The target is a universal stress protein from Pseudomonadaceae. Its binding site is an arginine-rich patch of helices and adjoining loops.

Target sequence: MYQRILLAIDGAAQSPRIIATAGELARCNGAQVHVVCAVDRAFAMPRQDVLEYPPAEQEQNEAQALVDEAVAQLQPCSASGAVVAGDPARAILREAERLGCDLIVIGHRHLGRIERLLDPSVGQRVIERAPCPVLVEVRE

Starting nanobody, numbered sequentially along its chain: QVQLVESGGGLVQVGGSLRLSCVVSGSISSNFWEGWYRQAPGKRREMVADIDSDGSADYAGSVKGRFTISRDNAKKTSYLQMNNVKPEDTGVYYCRLYQNSPYWGQGTQVTVSS

Predicted complex (target, then binder):
């Protein structure tokens, strides 16, 4: 049924549940999983004039570590991952299109509860614009 | 039907500037985004810049700081301002409108010469 699954994770510590859900779907379908973590464009840009805020390199490295861990946890499923910069909803949708994904998996944090109210509608924007089914893992 | 028409392509010298335009005809939903993509010969089409309905924009790393995307909502037109162009910017530039599905223009050629 599904052949290429996009798993969207946020930049915080990952819930084992969302990774397990994507892995179960991939095993059941013989699908590939692509893990994406979007780093907000404010954090991804070089920051030469900011206070003591960590530079974009630190945010990129932390997100990459989370992506790599998720990919490792998905073994033996065929999995890959990337960190992308920009608006999270657009980044998720761009990656899904670029790779020809036929399922997007997002967590409850993408429903806006986790972005400290700065971007409370990432999940809603993905659902409204998705070119394929969206599965929302609401359990932690 | 929704149609997109690019204009403003052509020959530009290295280090020069060029402004591309994309006019949308037809209905645009309130939940849309626009973007510019480019394709060099023998390469895949790649995102250059996009802009959401609220004006927020994202750029490919290769063009950040040199290109600027903007939109005139009254004219249903997006613009890509290309500054300090390089030979690797040569390609066919496509505008794109996304509203539940992608719409593409026919493309406009940009050629950067020394």
């Amino acid at each position: 049924m599904y052949q290429r699954i996009l798993l969207a994770i946020d930049g915080a510590a990952q819930s084992p549940r969302i990774i397990a859900t994507a892995g179960e779907l991939a095993r059941c379908n013989g699908a590939q999983v692509h893990v994406v973590c979007a780093v907000d464009r404010a954090f991804a840009m070089p920051r030469q004039d900011v206070l003591e805020y960590p530079p974009a390199e630190q945010e990129q490295n932390e997100a990459q570590a989370l992506v790599d861990e998720a990919v490792a946890q998905l073994q033996p499923c065929s999995a890959s991952g990337a960190v992308v910069a920009g608006d999270p909803a657009r980044a998720i949708l761009r990656e899904a299109e670029r790779l020809g994904c036929d399922l997007i998996v997002i967590g409850h944090r993408h429903l806006g509860r986790i972005e400290r109210l700065l971007d409370p509608s990432v999940g809603q924007r993905v659902i409204e614009r998705a070119p394929c089914p969206v599965l929302v893992e609401v359990r932690e | 039907q929704v149609q997109l028409v690019e204009s403003g392509g052509g020959l530009v010298q290295v280090g020069g500037s060029l402004r591309l335009s994309c006019v949308v005809s037809g209905s645009i939903s309130s939940n849309f985004w626009e973007g510019w993509y480019r394709q060099a010969p023998g390469k895949r089409r790649e995102m250059v810049a996009d802009i959401d309905s609220d004006g927020s924009a994202d750029y490919a790393g290769s063009v950040k700081g040199r290109f600027t995307i903007s939109r005139d909502n009254a004219k249903k037109t997006s613009y890509l301002q290309m500054n300090n162009v390089k030979p690797e910017d040569t390609g066919v530039y496509y505008c794109r409108l996304y509203q539940n599905s992608p719409y593409w223009g026919q493309g406009t050629q940009v050629t950067v010469s020394s």

The binder's CDR2 aspartates, D50, D52 and D58, pair with target R90 and R94, while CDR1 and CDR3 meet target E97, E128 and R129. All structures and outcomes here are computed, with nothing measured in a laboratory.

What does R96H/N100R do to recognition of the target? Predicted recognition improves. Binder H96 replaces a salt bridge to target E97 with a hydrogen bond. Binder R100 keeps the hydrogen bond to target E128's backbone, adds one to A130's and rests against R129. Its longer reach may help, although neither mutation is tested alone. This candidate becomes the running best.

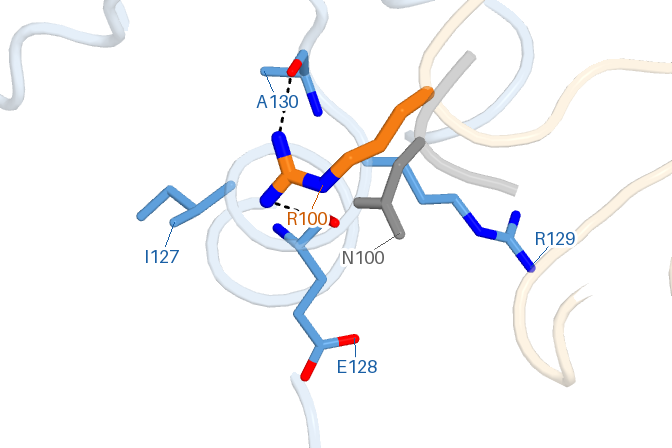
N100R beside target E128, R129 and A130, with the old side chain gray, the new one orange and target residues blue. In every panel, a dashed line is a polar contact in that particular model; the discussion ignores those that don't recur across predictions.

Does N31Q/D52E leave binding unchanged? No, predicted binding falls sharply. In the running best, binder N31 hydrogen-bonds to target R129, and D52 forms salt bridges with R90 and R129. The candidate has no reliable pose. Both mutations preserve chemistry but add length, so reach may matter here.

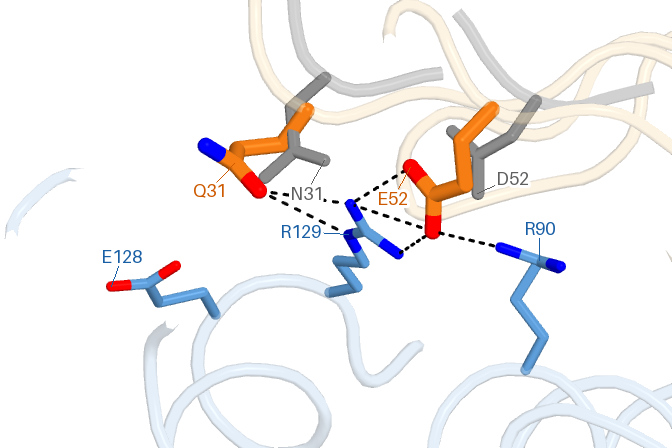
D52E and N31Q with target R90, E128 and R129.

Would the binder bind better or worse after D50N/R100K? Much worse, by prediction. Binder D50 loses the charge that pairs with target R90 and R94, and lysine offers fewer hydrogen-bonding options than R100 has along the target backbone. With the pose uncertain, either could be responsible.

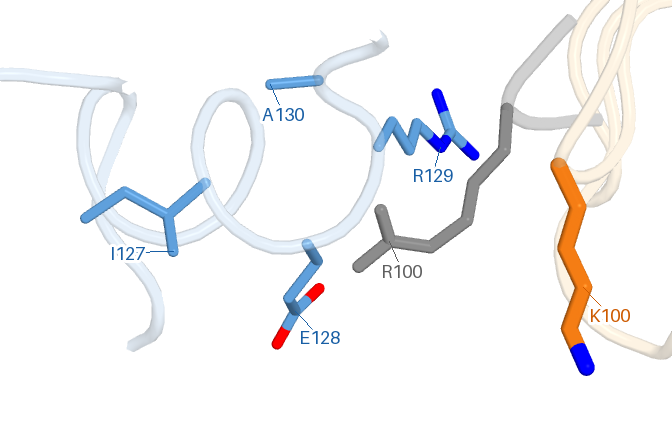
R100K near target E128, R129 and A130, overlaid on the earlier pose.

How does F32L/W33Y/R100Q affect the bound state? The modelled complex is strongly destabilised. Binder F32 only grazes target R129, but W33 lies against R90, L93 and R129. A smaller ring there and a shorter side chain at 100 may give up useful surface, though no dependable pose confirms this.

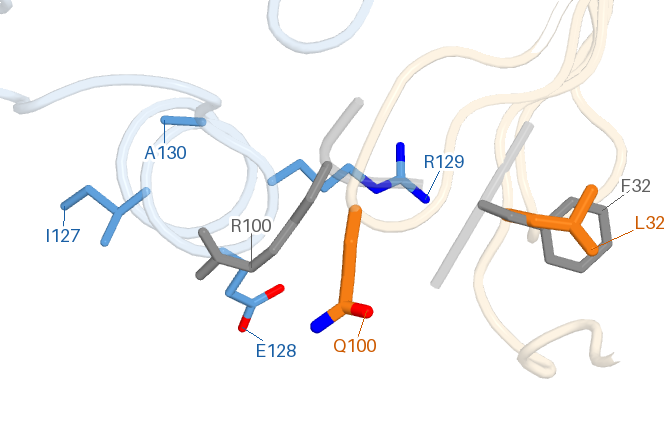
R100Q and F32L near target E128 and R129, overlaid on the earlier pose.

How well is the target recognised after N31H/S56I/D58E? Predicted recognition suffers badly, and the binder cannot be placed with confidence. Isoleucine lacks the hydroxyl through which binder S56 bonds to target R90. Glutamate may overshoot D58's contacts with target R41, R90 and the D87 backbone, and histidine reshapes the contact with R129.

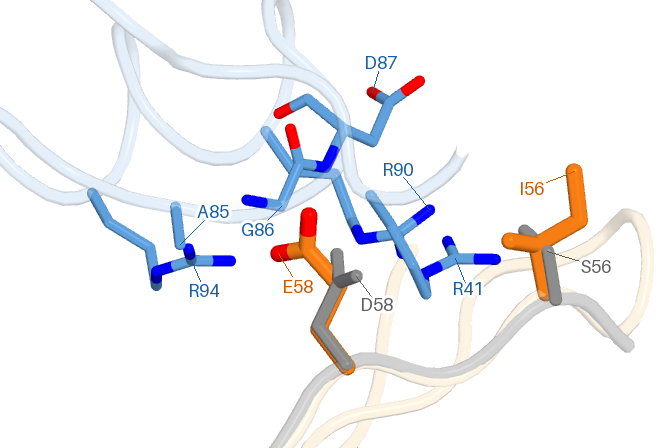
D58E and S56I near target R41, D87 and R90, overlaid on the earlier pose.

Is binding the same after Y98T/R100N/P102A? No, it is expected to drop steeply. In the running best, binder Y98 and R100 hydrogen-bond to the target backbone from E128 to A130, and P102 sits against E97. Shrinking all of these CDR3 residues may leave too little contact, but the resulting pose is unresolved.

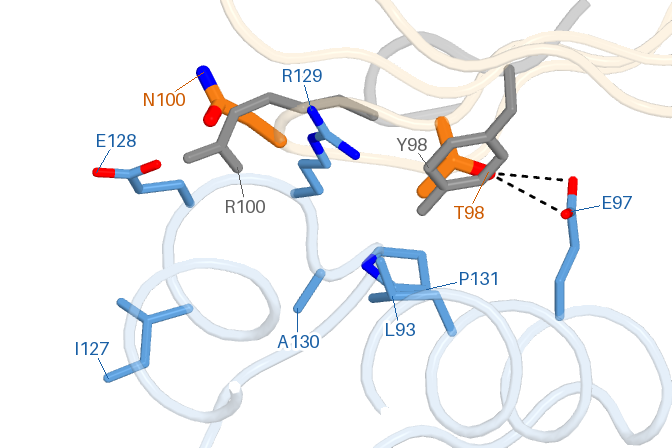
Y98T and R100N with target E97, E128, R129 and A130.

Is binding stronger or weaker with D50E/D52S/Y98W? Far weaker, the prediction says, with no trustworthy pose. The mutations lengthen one acid facing target R90, remove another and enlarge the ring that bonds to R129's backbone. Disturbed salt bridges are a plausible cause, but the effects cannot be separated.

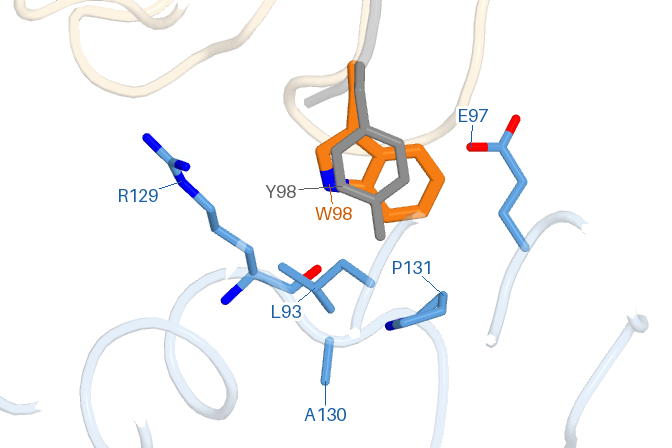
Y98W near target E97, R129 and P131, overlaid on the earlier pose.

What is the impact of Y98F/R100K on the complex? It is predicted to be less stable. Binder F98 lies against target E97 and P131 but lacks tyrosine's hydrogen bond to the R129 backbone. K100 merely brushes target E128 through P131, losing arginine's backbone bonds. Together these changes suggest that packing and positive charge cannot replace well-placed hydrogen bonds.

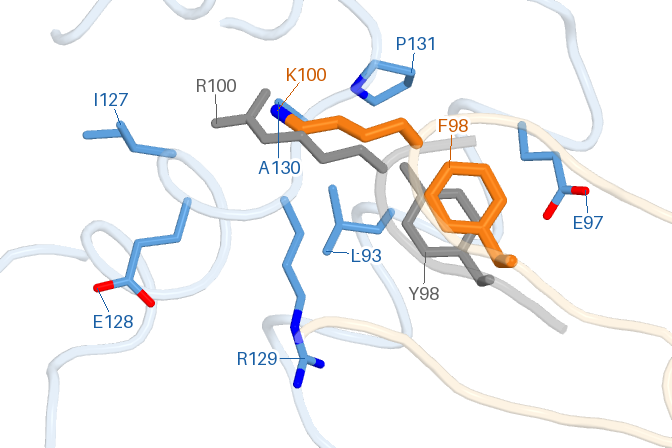
R100K and Y98F with target E97 and E128 through P131.

How does recognition respond to D50N/S53N/R100W? It deteriorates greatly in the prediction. Binder S53 hardly meets target R129, so it has little contact to lose. The likelier costs are D50's salt bridges and R100's backbone bonds, although the model settles on no convincing arrangement.

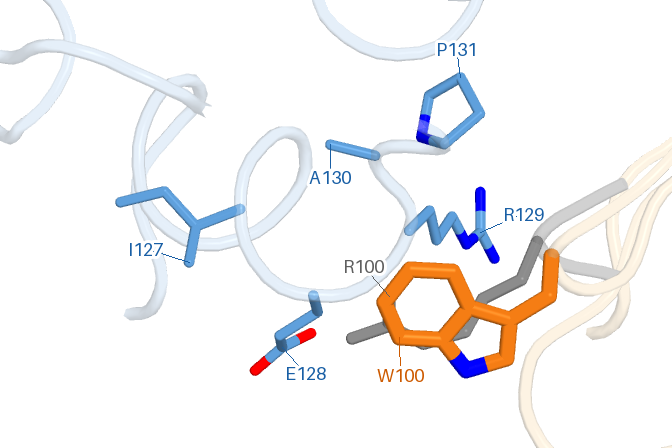
R100W near target E128 through P131, overlaid on the earlier pose.

Does S56W/D58Y leave binding as it is? No, computed binding declines severely. Aromatic rings can stack on arginine, but these replace binder S56's hydrogen bond and D58's salt bridge to target R90. No credible pose emerges, perhaps because of crowding, lost charge or both.

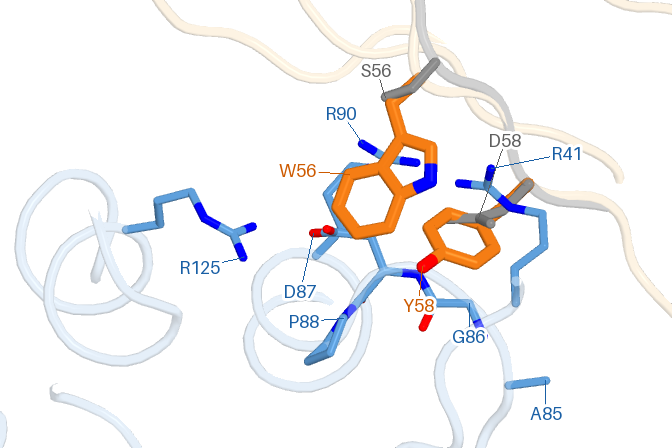
D58Y and S56W near target R41, D87 and R90, overlaid on the earlier pose.

Would the binder grip more tightly or more loosely after S56D/D58N? Far more loosely, according to the model, and the pose is indeterminate. The binder keeps its net charge but moves an acid from 58 to 56. Target R90 may need that charge in a particular place, or may depend on the serine's hydrogen bond.

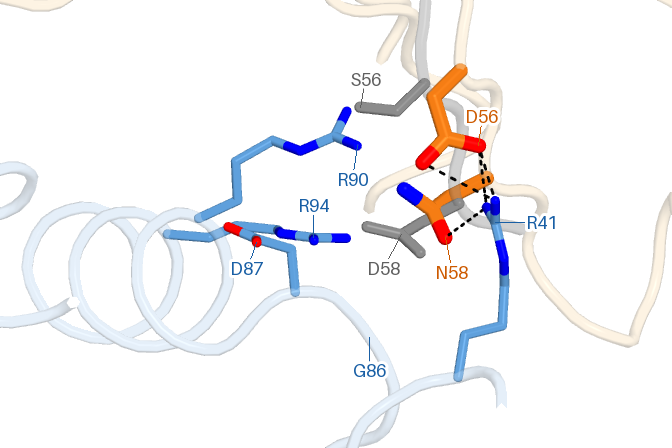
D58N and S56D with target R41, D87, R90 and R94.

How would you describe the bound state after S53R/Y98W/P102G? It is predicted to be stabilised. Binder W98 combines a hydrogen bond to target R129's backbone with packing against E97 and P131, and N31 gains a bond to E128. The contacts show no benefit from R53, near the like charge of target R129, or from G102, which scarcely reaches E97. Tryptophan is a plausible but unproven contributor, and its earlier poor showing may reflect the accompanying aspartate mutations. This candidate becomes the running best.

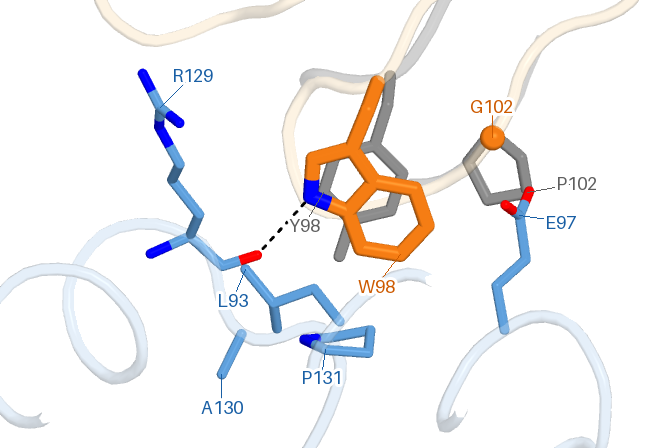
Y98W and P102G with target E97, R129 and P131.

What happens to recognition with H96N/G102K? Predicted recognition suffers greatly. Binder K102 forms a salt bridge with target E97, and D58 regains one with R94. However, binder N96 loses histidine's bond to E97, N31 lets go of target E128 and R129, and D52 sits near the like-charged target D87. The losses apparently outweigh the new ion pairs.

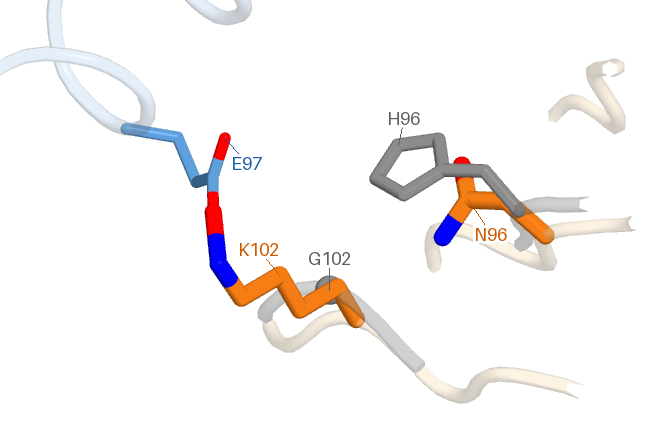
G102K and H96N with target E97.

Is binding unaffected by N31T/D58S/G102Y? No, it is predicted to fall a long way. The mutations remove binder N31's amide, which bonds to target E128 and R129, and D58's charge opposite R90, while adding bulk near E97. Without a secure pose, the cause remains open.

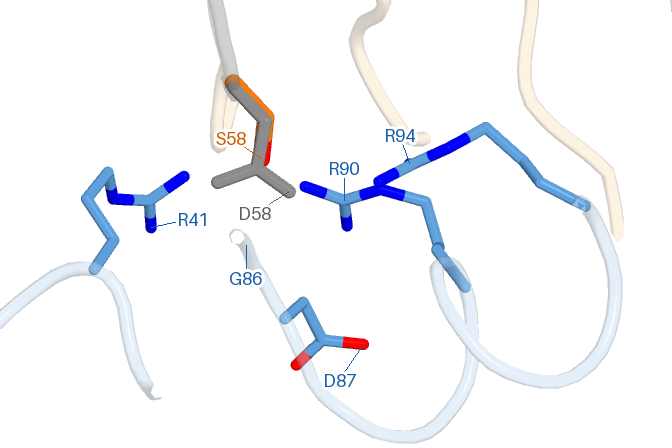
D58S near target G86, D87 and R90, overlaid on the earlier pose.

Does the binder hold better or worse with N31Y/W98R? Much worse, in the model, which finds no firm placement. Tyrosine may be too large for binder N31's spot beside target E128 and R129. Arginine could in principle pair with target E97, but it gives up W98's broad ring against E97 and P131.

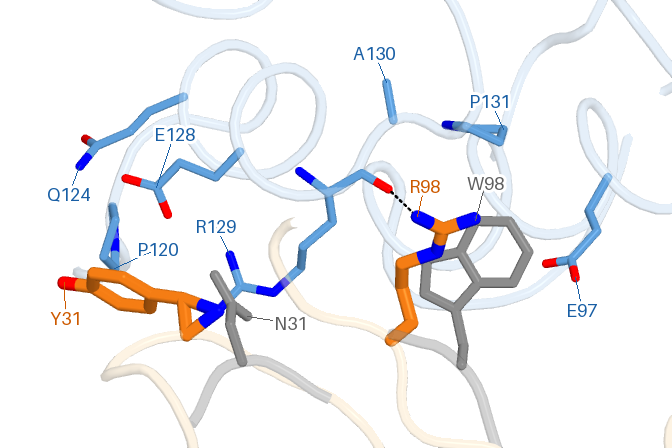
N31Y and W98R with target E97, E128, R129 and P131.

The best design overall carries S53R/R96H/Y98W/N100R/P102G. It is predicted to bind far better than the start, although its modelled interface is only moderately confident.

Final sequence: QVQLVESGGGLVQVGGSLRLSCVVSGSISSNFWEGWYRQAPGKRREMVADIDRDGSADYAGSVKGRFTISRDNAKKTSYLQMNNVKPEDTGVYYCHLWQRSGYWGQGTQVTVSS

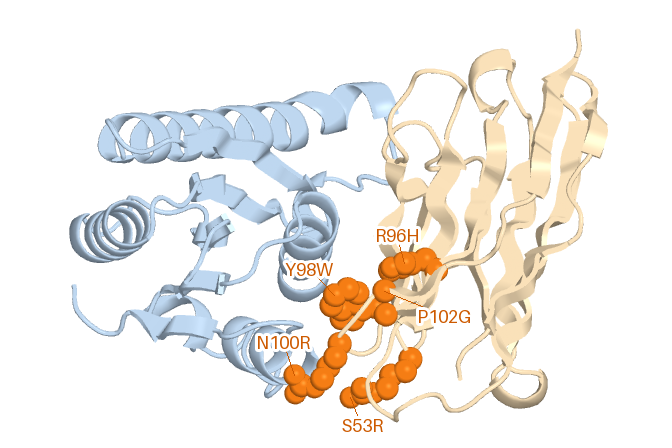
The final complex, with the target pale blue, the binder pale orange and side chains that differ from the start as orange spheres.

Against this target, the predictions favor short acids at binder positions 50, 52 and 58, facing target R90, R94 and R129. They also favor keeping the binder's small polar S56 and N31, and W33 against target R90, L93 and R129. In CDR3 they favor histidine at 96 for target E97, a large aromatic hydrogen-bond donor at 98, and arginine at 100 for the E128 and A130 backbone. They weigh against lengthening, neutralising or moving the acids, crowding CDR2 with rings, and trading established hydrogen bonds for charge alone. Because every candidate combines mutations, each single-position preference remains an inference.